Q: The target is a SigE family RNA polymerase sigma factor from Propionibacteriales, possibly just one domain: MNERQAATDRQFTDFVQSSRDKFSRMAVMLAGGRSQGEDLLQDALFKTYLAWGRIQPGLAGPYTRRTMVNLATDRWRRRRYEPVIGDEGDRHESLRWSQEYDTVDARDQIVRELAHLTPHERAMVVLRYYADLPEAQVAEELGVSVGTVKSTCSRALARLRPAASSGPIPAGA

The starting binder has 66 residues: RSLRRRKFFFFFSLQFELYIDRGVSPPRARRRLYRFFLRNFAGDDDDFDDDDFDDFERRLFSRYRR

How does it sit?

A: Every structure and outcome here is computed, not measured. The binder lays two helices against a largely helical site. From its first helix, K7, F8, F10, F11 and L14 cover a patch including target F12, L45, F46 and Y49, while Y19 hydrogen-bonds to target Q42. From the second, F36 rests on target F46, and R32, R35 and R39 pair with target E38, D39 and D43. Each trial mutates the baseline, the best design so far.

Q: Say we engineer L3E, R28V and A42R into the binder. Gain, loss or no real change?

A: A predicted gain, and all three enter the baseline. L3 only grazes target Q5, whereas E3 hydrogen-bonds to it. V28 gives up faint contacts with target D87, D90 and S94, and position 42 stays clear. The new bond may help, but it isn't tested alone.

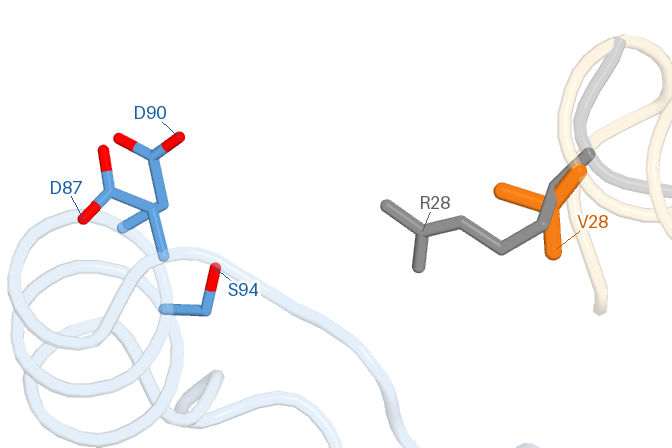
R28V near target D87, D90 and S94, with the old side chain gray, the new orange and target residues blue. Only one of the repeated predictions is pictured each time, with dashes for its possible hydrogen bonds; the description keeps to bonds found in a majority of the models.

Q: True or false: R4Y, F36V and R39F would outperform the baseline.

A: False, the variant is predicted to underperform. Y4 newly reaches target F46 and L50, but the smaller V36 loses F46. F39 cannot form arginine's salt bridges to target D39 and D43, a likely cost.

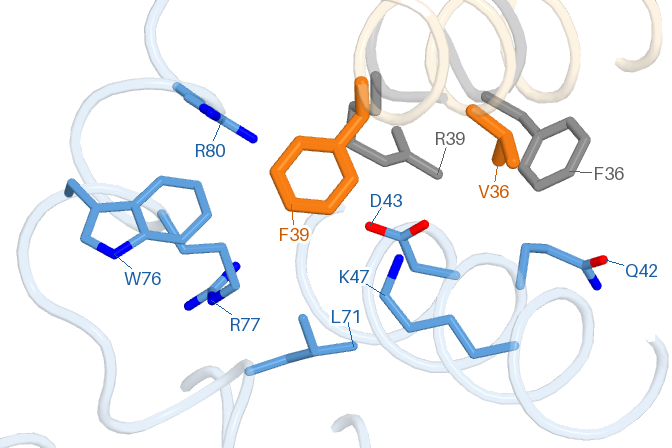
R39F and F36V near target Q42, D43 and R80.

Q: Do K7R, N40V and F41V weaken or strengthen binding?

A: Neither; predicted binding is steady, so the baseline stays. R7 lies against target Y49 and L50 as lysine does. V40 trades a hydrogen bond to target D43 for contact with F46, which position 41 loses.

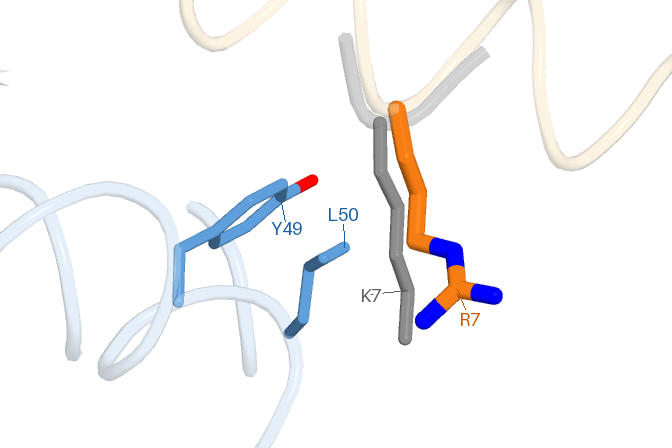
K7R beside target Y49 and L50.

Q: Would K7R with R22E hurt the binder's grip?

A: No, modelled binding holds steady. R7 keeps target Y49 but not L50. Position 22, without a steady partner in this baseline model, gains a salt bridge to target R20. Repulsion from nearby target D21 and E38 may offset it.

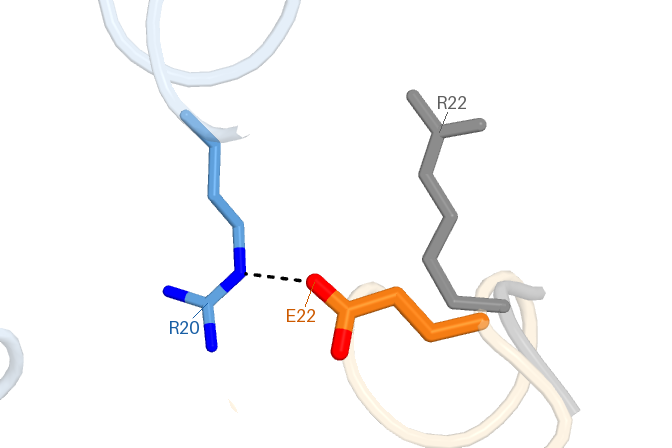
R22E beside target R20.

Q: Would you expect F11V and R35Q to help the binder engage?

A: No, they should hinder it, the predictions say. F11 spans target F12, L45, F46 and Y49, while the shorter valine reaches only F46 and Y49. Neutral Q35 loses the salt bridge to target D39. Either loss could matter.

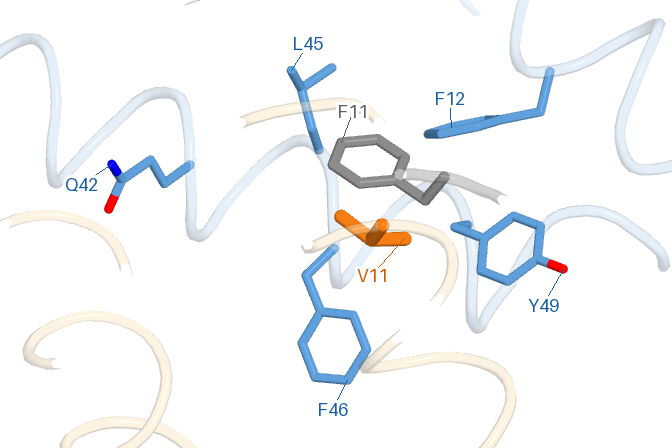
F11V among target F12, L45, F46 and Y49.

Q: Say we introduce K7R and F41A. Gain, loss or no real change?

A: A computed gain, and both are kept. R7 still lies against target Y49 and L50 and now hydrogen-bonds to their backbone. A41 drops phenylalanine's contact with target F46. The bonds may help, though K7R also appears in two ties and cannot take sole credit.

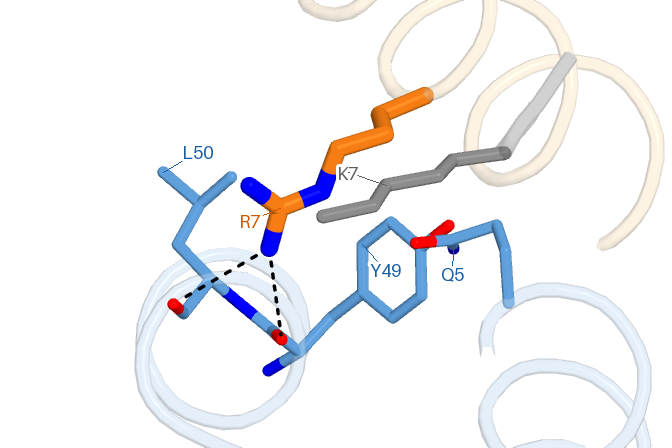
K7R near target Q5, Y49 and L50.

Q: True or false: E3N, R22Y and F36Y would beat the baseline.

A: False, predicted binding is far worse. In the baseline, E3 brushes target Q5, R22 pairs with target E38, and F36 rests on target Q42 and F46. The variant has no reliable modelled placement, so contacts cannot identify the cause.

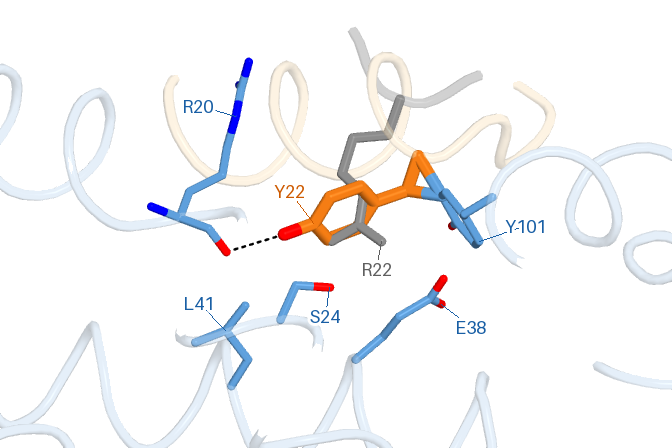
R22Y near target R20 and E38.

Q: Do R7Y, R31N and F36N weaken or strengthen binding?

A: They weaken it greatly in the model. Y7 hydrogen-bonds to target Q5 and still meets Y49, but loses L50 and the backbone bonds. N31 leaves target G89, and binder R39 loses a bond to target Q42. Small, polar N36 misses target F46, as valine does, suggesting that a large nonpolar ring suits this spot.

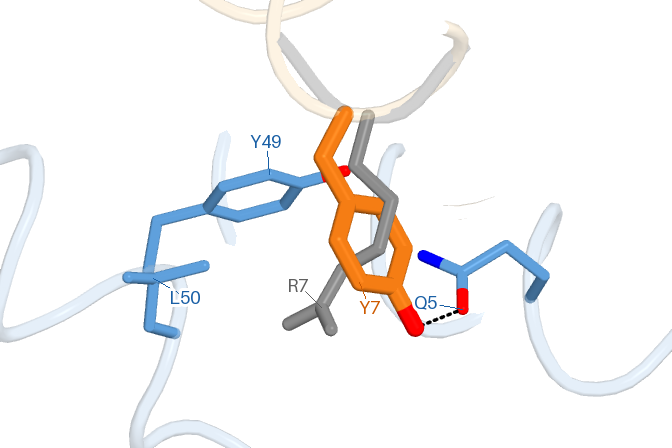
R7Y near target Q5, Y49 and L50.

Q: Would R6T, F10Y and R32H hurt the grip?

A: No, it is expected to hold, and the baseline stands. T6 lets go of target M1 and Q5. Y10 preserves the ring's contacts with target D9 and Y49, adding hydrogen bonds to T13 and the D9 backbone. H32, like R32, only skims target Q42. Gains and losses may balance.

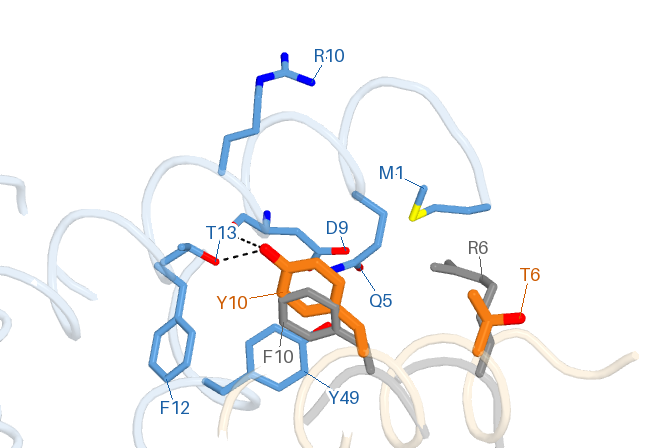
F10Y and R6T near target M1, Q5, D9, T13 and Y49.

Q: Would you expect R31A and R35Y to help?

A: No, they should hinder predicted engagement. A31 loses target G89, and Y35 loses the salt bridge to target D39. Both uncharged replacements at 35 accompany losses, hinting that its positive charge matters.

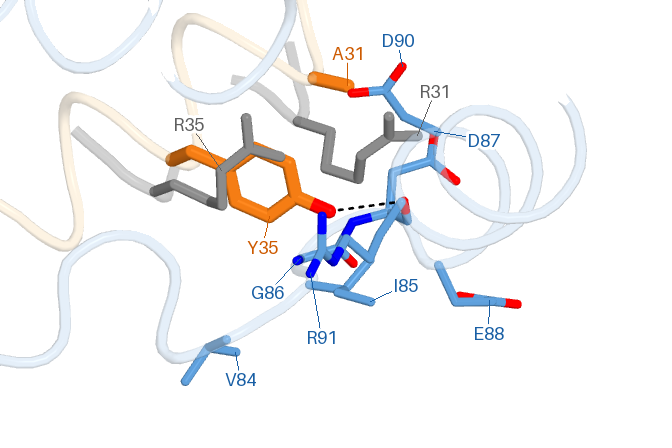
R35Y and R31A near target G86, D87 and D90.

Q: Say we make F8Y and F11I. Gain, loss or no real change?

A: A large predicted loss. Y8 retains target F46, but I11, like valine, misses target L45. The binder shifts, forming some new contacts while L14 leaves target T13 and both Y19 and R39 lose bonds to target Q42. A branched side chain probably fills this patch less well than phenylalanine, though F8Y may contribute.

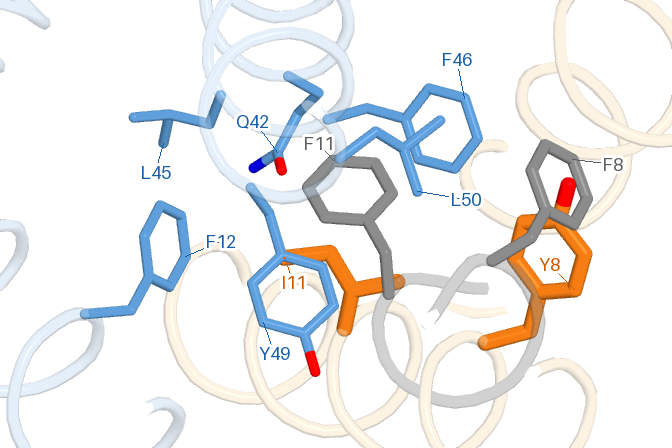
F11I and F8Y among target F12, L45, F46 and Y49.

Q: True or false: F10T, L18I and R22L would outperform the baseline.

A: False, they fall far behind in the predictions. T10 keeps target Y49 but loses D9. I18 adds target V16 to its R20 contact, while L22 forfeits the salt bridge to target E38. Losing the ring, the charge or both may be responsible.

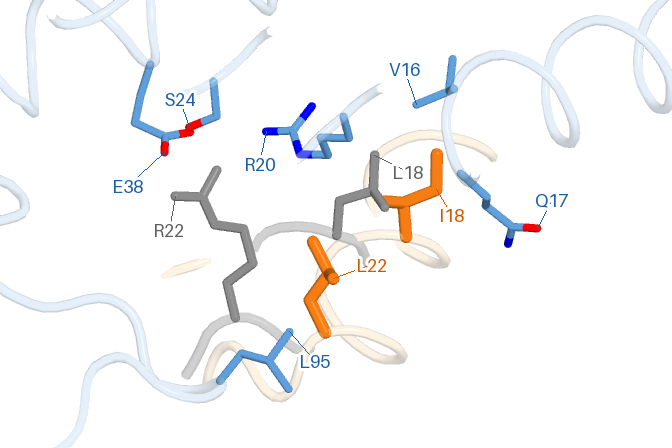
R22L and L18I near target V16, R20 and E38.

Q: Do E17A, R22E and R31A weaken or strengthen binding?

A: Neither, by the predictions, so none is kept. Position 17 has no steady partner either way, and E22 swaps a salt bridge with target E38 for one with R20. A31 again loses target G89; this tie points toward R35Y as the likelier cause of the earlier loss with R31A.

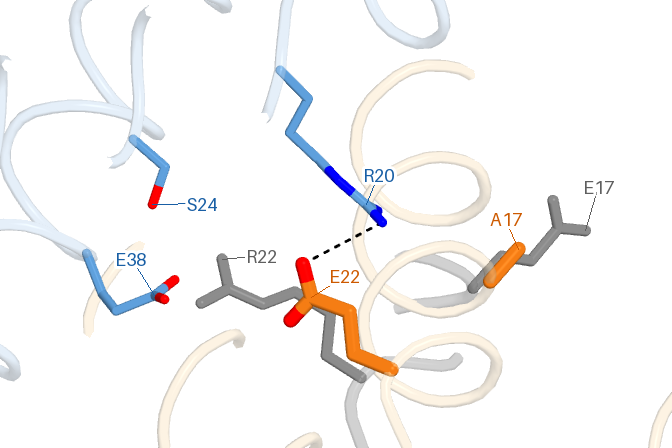
R22E and E17A near target R20 and E38.

Q: Would Q15M, R22E and D49S hurt the grip?

A: No, they are predicted to improve it, and all carry forward. Q15 hardly reaches target Q42, whereas flexible, nonpolar M15 settles against target L45. E22 pairs with target R20 despite nearby D21, and position 49 stays off the interface. Binder Y19, R32 and R35 also gain contacts. Since R22E otherwise appears in ties, methionine is a plausible but unproven contributor.

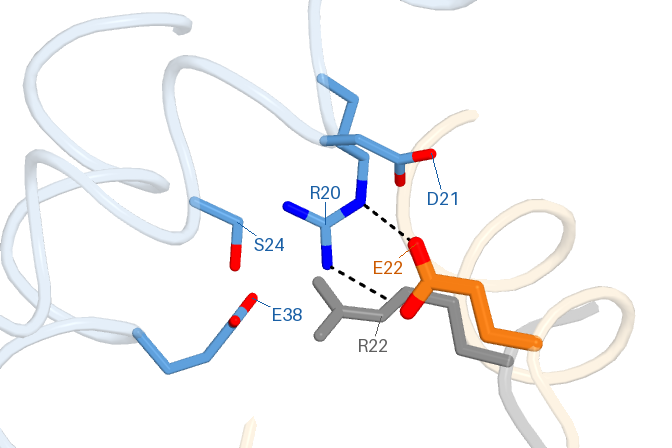
R22E near target R20, D21 and E38.

Q: Would you expect F16Y, I20L and F61K to help?

A: Yes, the model says they should, and they join the baseline. None of these positions holds a target contact before or after, and binder F11 even loses target Y49. The contacts don't explain this gain.

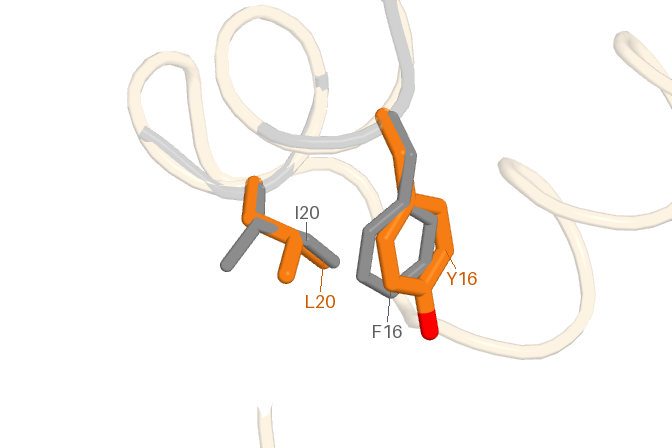
F16Y and I20L, with no target residue close enough to draw.

Q: Say we put in D46G and R65G. Gain, loss or no real change?

A: No real predicted change, so the baseline remains. Both are loop positions without steady target contacts before or after, which fits the tie.

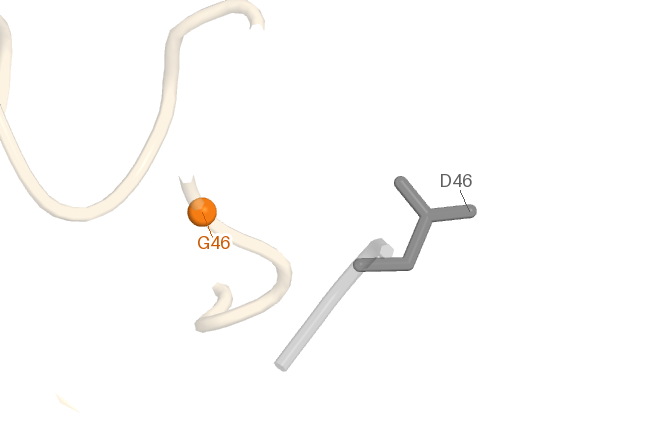
D46G, with no target residue close enough to draw.

Q: True or false: E3N, R7F and Y19F would outperform the baseline.

A: False, computed binding is far weaker. N3 leaves target Q5, while F7 keeps target Y49 and L50 without arginine's charge. Lacking a hydroxyl, F19 cannot hydrogen-bond to target E38 and Q42, and binder R32 and R39 lose their bonds to Q42 too. That polar network may matter, though the mutations aren't separated.

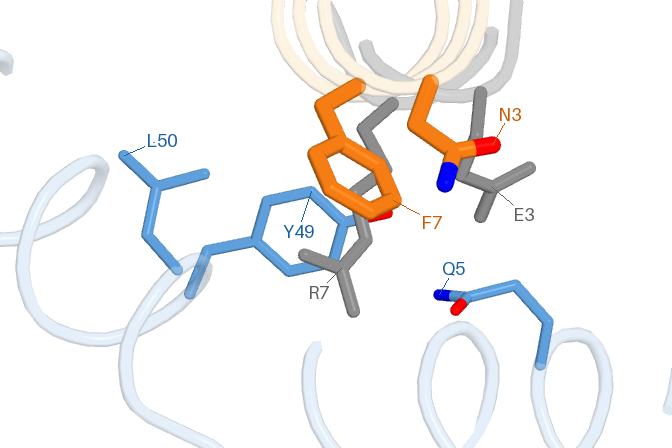
R7F and E3N near target Q5, Y49 and L50.

Q: Which design comes out best?

A: The baseline reached with F16Y, I20L and F61K, which also carries L3E, K7R, Q15M, R22E, R28V, F41A, A42R and D49S. It is predicted to bind far better than the start, with a confidently modelled interface: RSERRRRFFFFFSLMYELYLDEGVSPPVARRRLYRFFLRNARGDDDDFSDDDFDDFERRLKSRYRR

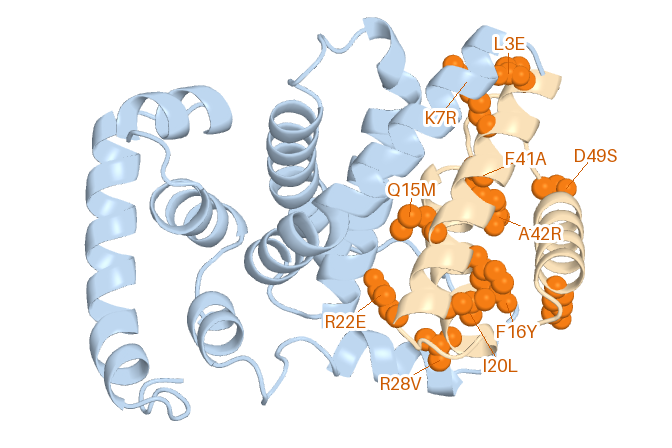
The final complex, with the target pale blue, the binder pale orange and side chains that differ from the start as orange spheres.

Q: What does this target want from a binder?

A: The predictions favor a nonpolar center with polar edges. Binder F8, F11 and F36, flanked by L14, M15 and an aromatic ring at 10, cover target F12, L45, F46 and Y49. Around them, positive R35 and R39 meet target D39 and D43, Y19's hydroxyl bonds to target E38 and Q42, R7 lies along target Y49 and L50, and E3 touches target Q5. Position 22 accepts either charge, pairing with target R20 or E38.

The predictions disfavor smaller side chains at 11 or 36, uncharged ones at 22, 35 or 39, aromatics at 7, asparagine at 3 and removal of Y19's hydroxyl. Because mutations come in groups, each single-position preference remains an inference.